# Side-chain replacements in a minibinder for an XRE family regulator

The target was a bacterial XRE family transcriptional regulator.

Target sequence: MNVQIINKNGRPEWAIIPYDEYIRLKEEAEMLQDVADFDAAKEALEQGEELIPSEVTFAILDGENPIRIWRNFRALTQQELADKAGISKPYLSQIETGKRTGTAEVLAAIADALGVTVDDVMPVEIREG

Starting binder sequence: MSKEEAVFRRKRELRRKARRGEPVSPEDVKEVIRALSEVFGEEIGWSLIQSALRLVKRLLRRR

Co-folded model of the target and the binder:
């Protein structure tokens, strides 16, 4: 590999490599991570990880509210989830329709009541920042 | 090719699409999930779904 090294204070600090070599290394790192994730998922499945119908994920990707989708998957009414999360039903309804953004504490309580993580109850666009 | 290799190829193609500046759609991610379903069945383990969603999050982030 042809590498140009730029030193600072007598120590290597920057490396310049051909762009196609940079892309190759990046793709190799991504592939190693994909294989590791796949292998870990096989192990988790053998250890009894909860299985989720792919239709749940498709609904979330189609833009449906994740809290509503997970609530329906858990067979909870809005009132039941609101009670478990310690919030009012109207507040939960506003969060599910996007009229309000819950605080971090409220979203954590909802996620806990659904048995999922906070990331799982946030819309994909919100997760991007 | 094996069903496992198809999953890895779909993810690589999606990343390459994003690198070319082409828009990544929910349908692109659904194709990855469908490939996973061919390996694991219609019900997929939670960790695999999180991996697919993490990929979407990274690809939809603007740079």

All structures here were computed, and each verdict rests on a prediction of the interface rather than on a measured affinity.

## Design 1: R34V

R34, in the binder's second helix, only grazed the target's F58. Replacing it with valine was predicted to be neutral, so the starting sequence remained the best design so far.

Valine made the same glancing contact, suggesting that the arginine's length and charge contributed little. New contacts from the binder's third helix to the target's T57, M122 and V124 brought no net gain.

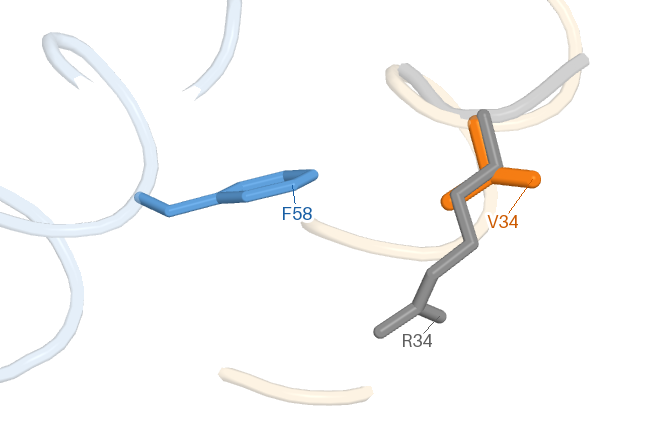
R34V is shown beside the target's F58, with the old side chain in gray, the new one in orange and target residues in blue. These views use one predicted model apiece and draw its polar contacts as dashes; the text goes by what most predictions agree on, which may be fewer bonds.

## Design 2: F8Q+E42F

F8, in the binder's first helix, lay against the target's M31, D34, V35 and F38. The binder's loop residue E42 formed a backbone hydrogen bond with the target's S54. Together the replacements were predicted to be strongly deleterious and were dropped.

The complex could not be modelled reliably, leaving no new contacts to interpret. A polar glutamine plausibly suited that largely hydrophobic patch poorly, but the phenylalanine in the loop could also have been responsible.

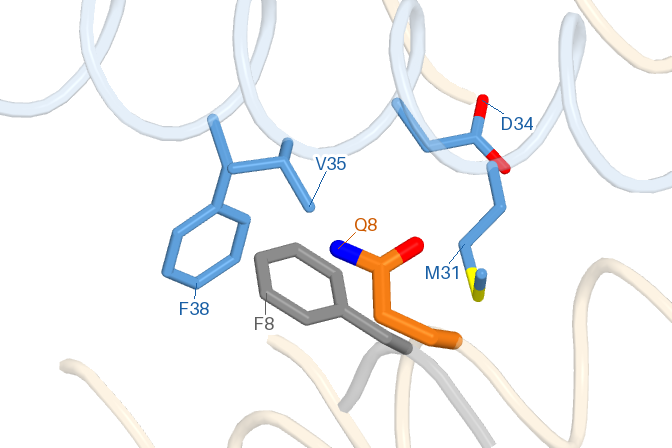
F8Q is shown with the target's M31, D34, V35 and F38.

## Design 3: I44L+W46Y

The binder's loop residue I44 made a backbone hydrogen bond to the target's I52. W46, in the third helix, nestled among the target's E49, I52, W70, V116 and D120, with hydrogen bonds to E49 and E50. This pair was predicted to be highly beneficial, and it became the best design so far.

L44 kept the backbone bond. Y46 preserved the tryptophan's contacts and added hydrogen bonds to the target's D120 and the backbone of T117, while the binder's Q50 also bonded to T117. Tyrosine offers a ring for packing and a hydroxyl for polar partners, which may explain the gain, although its effect was not separated from that of I44L.

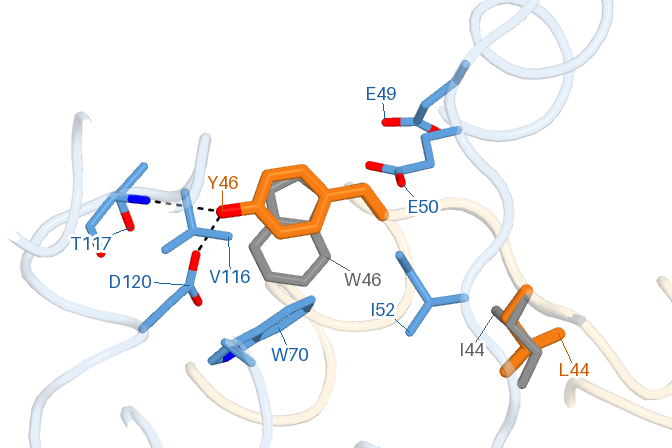
W46Y and I44L are shown with the target's E49, E50, I52, W70, V116, T117 and D120.

## Design 4: V29W+E42S

V29, in the binder's second helix, rested against the target's L61, while binder E42 now only skimmed the target's I52, P53 and S54. The combination was predicted to be deleterious and was set aside.

W29 still touched L61, and S42 formed hydrogen bonds with the target's S54. These contacts did not explain the decline. The bulky tryptophan may have fitted awkwardly, or the loop may have preferred glutamate.

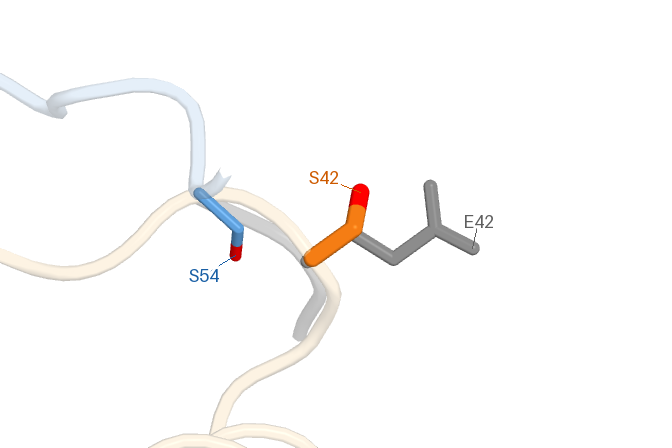
E42S is shown beside the target's S54.

## Design 5: S25T

S25, in the loop before the binder's second helix, had no lasting contact with the target. Threonine here was predicted to be neutral and was not retained.

T25 brushed the target's I126, and the binder's L60 picked up the target's E125. An extra methyl group at the rim of the interface probably buried too little surface to matter.

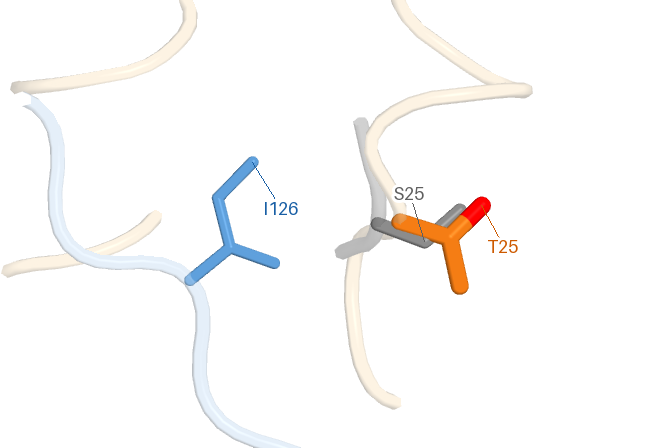
S25T is shown near the target's I126.

## Design 6: L48Q

L48, in the binder's third helix, leaned on the target's A41. Glutamine in its place was predicted to be beneficial and was carried forward in the best design so far.

Q48 still contacted A41. Elsewhere, binder P23 reached the target's G129, binder E43 met the target's I52, and binder E27 no longer sat close to the like-charged D62 of the target. Binder K11 lost its salt bridge to the target's D34, and binder L36 lost touch with the target's F38. The gain belonged to this single replacement, but its local contact did not explain it; a small shift in how the binder sat was one possibility.

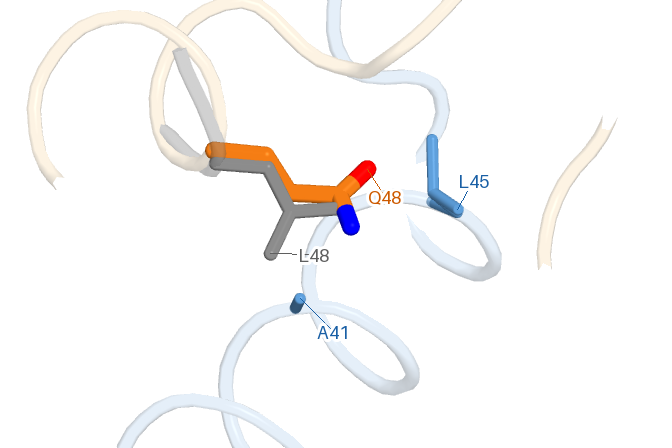
L48Q is shown with the target's A41 and L45.

## Design 7: S25T

In the updated binder, S25 lightly touched the target's I126. The change to threonine was predicted to be neutral and was left out.

T25 touched I126 just as lightly, consistent with a peripheral role. Binder R15 lost its salt bridge to the target's E30 without evident cost.

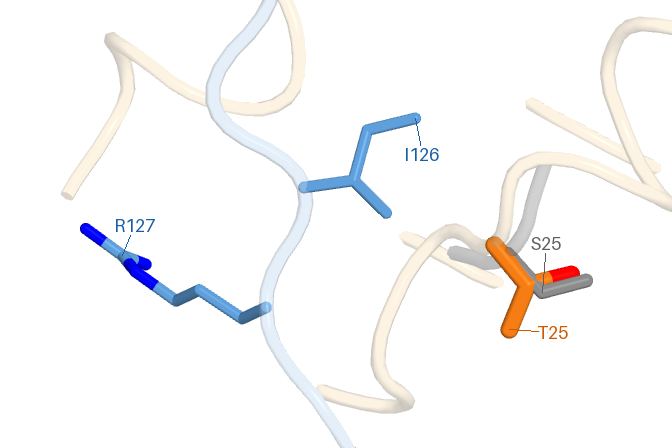
S25T is shown with the target's I126 and R127.

## Design 8: F40E+Q50A

F40, in the binder's second helix, sat against the target's F38, K42 and L45. Q50, in the third, hydrogen-bonded to the target's T117 and D120. Replacing both was predicted to be severely deleterious, and neither change was kept.

E40 scarcely reached the ring's former partners, and A50 made no persistent contact. The binder's V39 also parted from the target's F38. Hydrophobic packing and a pair of hydrogen bonds disappeared together, so either loss could have driven the result.

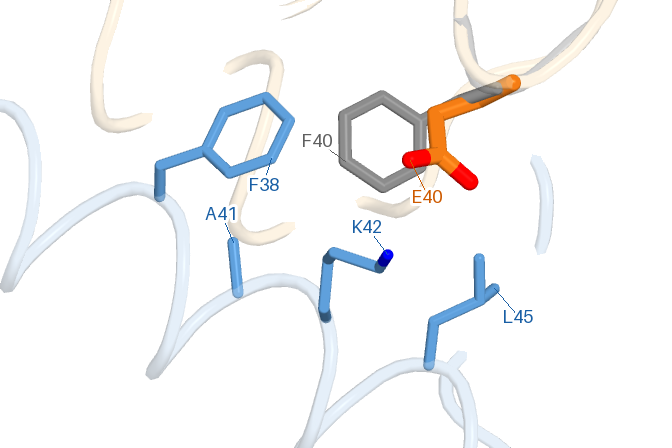
F40E is shown with the target's F38, A41, K42 and L45.

## Design 9: P26E+F40E

P26, at the start of the binder's second helix, contacted the target's L61 and I126, and binder F40 covered the target's F38, K42 and L45. The two glutamates were predicted to be strongly deleterious, so the best design so far stood.

E26 kept the proline's partners but brought negative charge close to the target's D62. E40 formed a salt bridge with the target's K42 in place of the ring's packing. Both designs containing F40E fell sharply, suggesting that this patch needed a hydrophobic side chain, though each included another replacement.

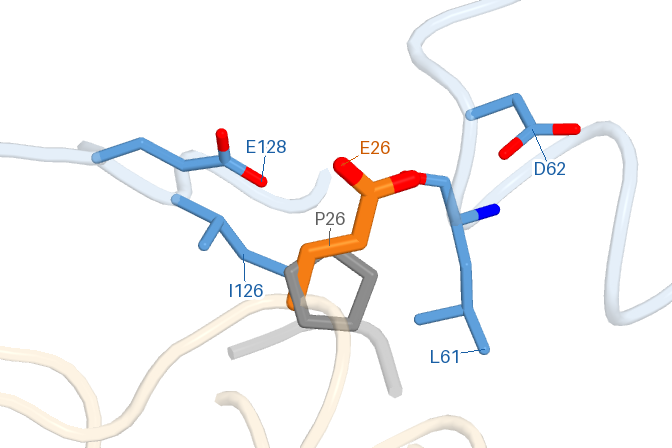
P26E is shown with the target's L61, D62, I126 and E128.

## Design 10: V39Y+S51D

V39, in the binder's second helix, contacted the target's F38, and S51, in the third, grazed the target's D37. The net effect was predicted to be neutral, and the pair was not adopted.

Y39 reached both F38 and K42 of the target, whereas D51 placed a like charge near D37. Added packing may have offset repulsion, or neither may have mattered much.

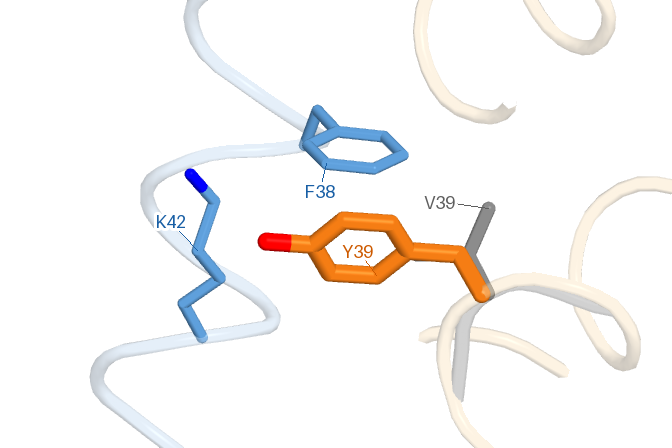
V39Y is shown with the target's F38 and K42.

## Design 11: I49V+A52I

Both positions lay in the binder's third helix, where I49 contacted the target's I52 and T57 and A52 had no regular target partner. This design was predicted to be beneficial and took over as the best design so far.

V49 kept both contacts, and the new isoleucine at binder position 52 still had none. The additions came elsewhere: binder F40, Q50 and L53 gained packing against the target's A41, D120 and I60, respectively. The smaller valine may have let the helix settle closer, or the isoleucine may have altered packing within the binder; the two were not tested apart.

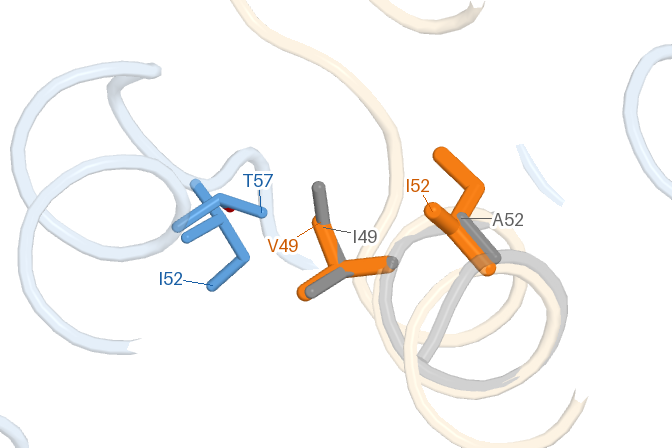
I49V and A52I are shown with the target's I52 and T57.

## Design 12: F8M+S47K

Binder F8 spanned the target's M31, D34, V35 and F38, while S47, in the third helix, hydrogen-bonded to the target's E49. These replacements were predicted to be deleterious and were discarded.

M8 lost contact with M31. K47 kept the backbone-mediated bond and lay against E49, but lost serine's other hydrogen bond and formed no salt bridge despite the opposite charges. Either loss could have mattered. Taken with design 2, the result hinted that position 8 favored an aromatic ring.

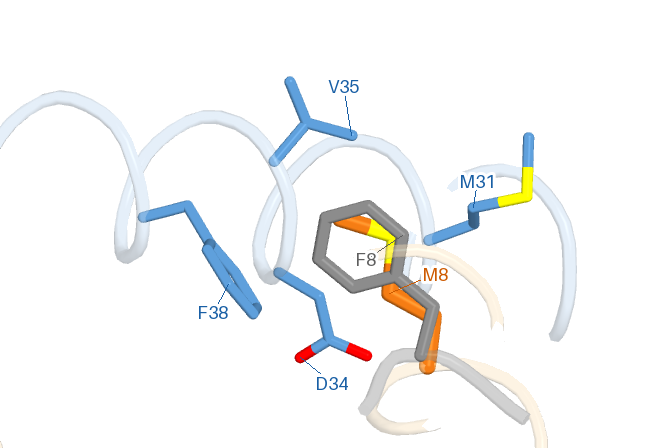
F8M is shown with the target's M31, D34, V35 and F38.

## Design 13: S25T+S37Q

Binder S25 skimmed the target's I126 and E128, and S37, in the second helix, had no consistent target contact. The pair was predicted to be neutral and was not carried forward.

T25 brushed only I126, Q37 just reached the target's S54, and binder P23 lost contact with the target's E128. Such marginal contacts apparently counted for little.

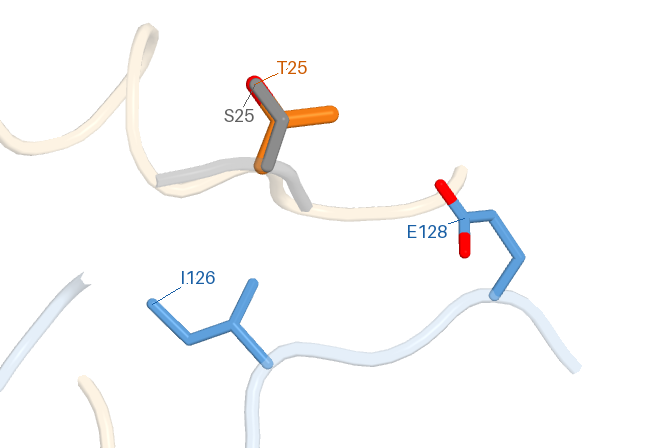
S25T is shown near the target's I126 and E128.

## Design 14: R9E+S37Q

Neither R9, in the binder's first helix, nor binder S37 engaged the target steadily. Changing both was predicted to be neutral, leaving the best design so far in place.

E9 stayed clear of the target, which probably explained why a charge reversal was tolerated. Q37 again grazed the target's S54, while binder P23 and I33 lost the target's E128 and T57, respectively.

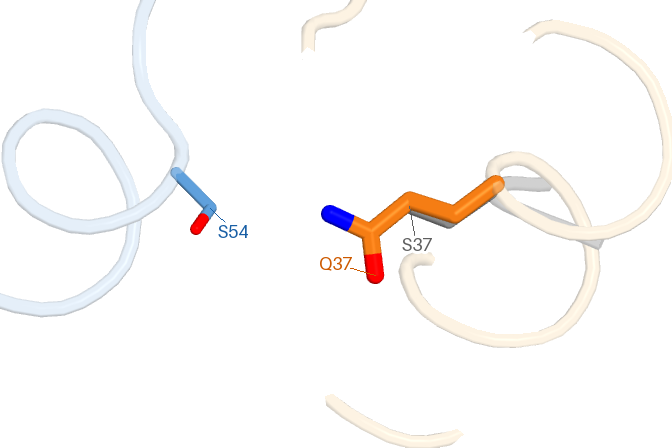
S37Q is shown beside the target's S54.

## Design 15: R9E+S25T

Binder R9 lay outside the interface, and S25 sat at its edge by the target's I126 and E128. This pairing was predicted to be neutral and was also left out.

Neither new side chain held a target contact, and binder P23 again parted from the target's E128. Both positions seemed to contribute little to recognition.

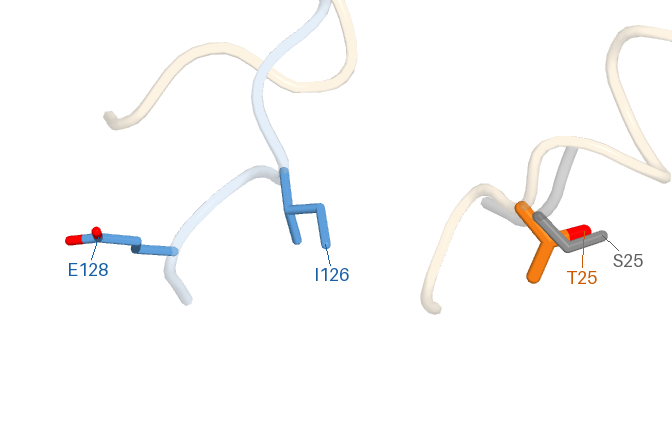
S25T is shown with the target's I126 and E128.

## Design 16: E4K+S51L

E4, in the binder's first helix, touched the target's F38 and lay near the like-charged D39. Binder S51 made slight contact with the target's D37. Together the changes were predicted to be neutral, and neither was retained.

K4 kept the F38 contact without the charge conflict, and L51 rested against D37, but binder V7 lost contact with F38. Neither aspartate nor leucine at position 51 had come with a net change, suggesting a tolerant site.

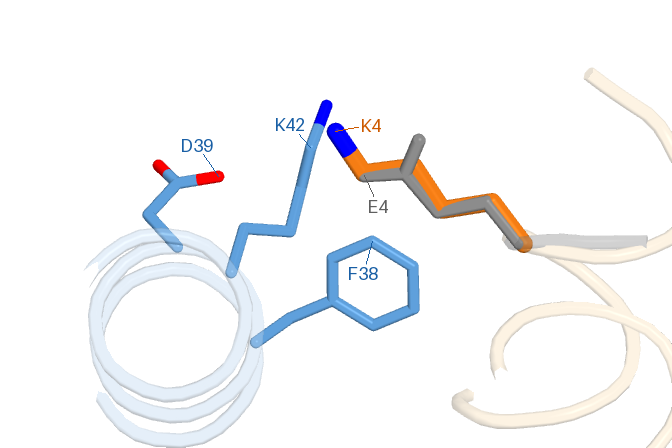
E4K is shown with the target's F38, D39 and K42.

## Design 17: R19K+F40I

R19, in the binder's first helix, touched the target's I23 and formed salt bridges with its E27 and E30, despite lying near its K26. Binder F40 covered the target's F38, A41, K42 and L45. The double replacement was predicted to be deleterious and was dropped.

K19 lost both salt bridges and the I23 contact but remained near the like-charged K26. I40 reached only L45. Preserving charge or hydrophobicity seemed insufficient: arginine's broad guanidinium group and phenylalanine's ring each engaged more partners, although the blame could not be divided between the two changes.

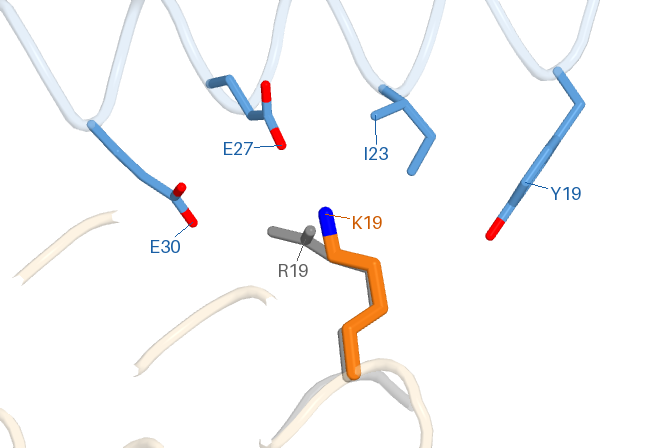
R19K is shown with the target's Y19, I23, E27 and E30.

## Design 18: S25T

Binder S25 still made glancing contact with the target's I126 and E128. Threonine alone was predicted to be neutral, and serine stayed.

T25 only brushed I126, in keeping with a loop position that accepted either small hydroxyl side chain.

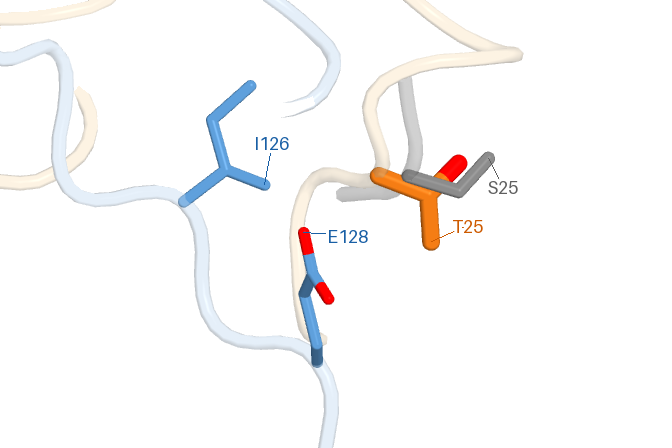
S25T is shown beside the target's I126 and E128.

## The final design and what the target favors

The best design overall was design 11, carrying I44L+W46Y+L48Q+I49V+A52I. Together these replacements were predicted to be highly beneficial relative to the start, and the interface was modelled with confidence.

Final binder sequence: MSKEEAVFRRKRELRRKARRGEPVSPEDVKEVIRALSEVFGEELGYSQVQSILRLVKRLLRRR

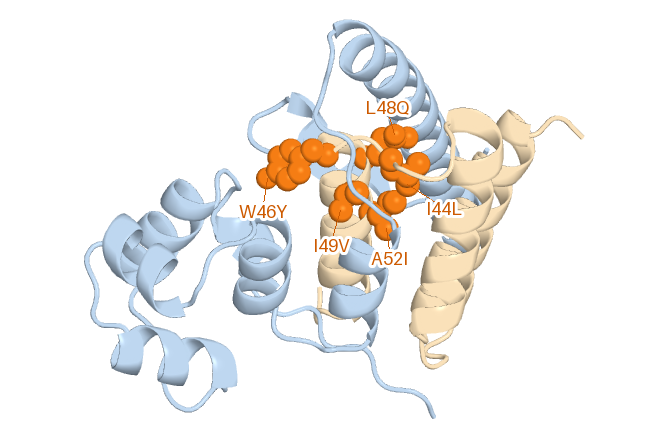
The whole final complex is shown with the target in pale blue, the binder in pale orange and the side chains that differ from the start as orange spheres.

The predictions favored aromatic side chains at three binder positions: F8 against the target's M31, V35 and F38; F40 against its F38, A41, K42 and L45; and Y46 among its I52, W70 and V116, with hydrogen bonds to T117 and D120. Polar contacts complemented these rings, with binder S47 bonding to the target's E49, Q50 to its T117 and D120, and R19 to its E27 and E30. Most of these preferences were inferred from paired replacements.

Glutamine was favored over leucine at binder position 48, the only gain traced to a single replacement. Valine at 49 and isoleucine at 52 were favored as a pair. In the final model, the binder's nonpolar P26, V29, I33, L53, V56 and L60 also covered the target's surface around F58, L61, V124 and I126.

The predictions argued against giving up the rings at binder positions 8 and 40, especially for polar or charged side chains, and against sacrificing the polar contacts at 19, 47 and 50. Glutamate at 26, tryptophan at 29 and replacements of E42 appeared only in designs that fared worse. Binder positions 4, 9, 25, 34, 37, 39 and 51 tolerated the replacements tried but offered no predicted gain.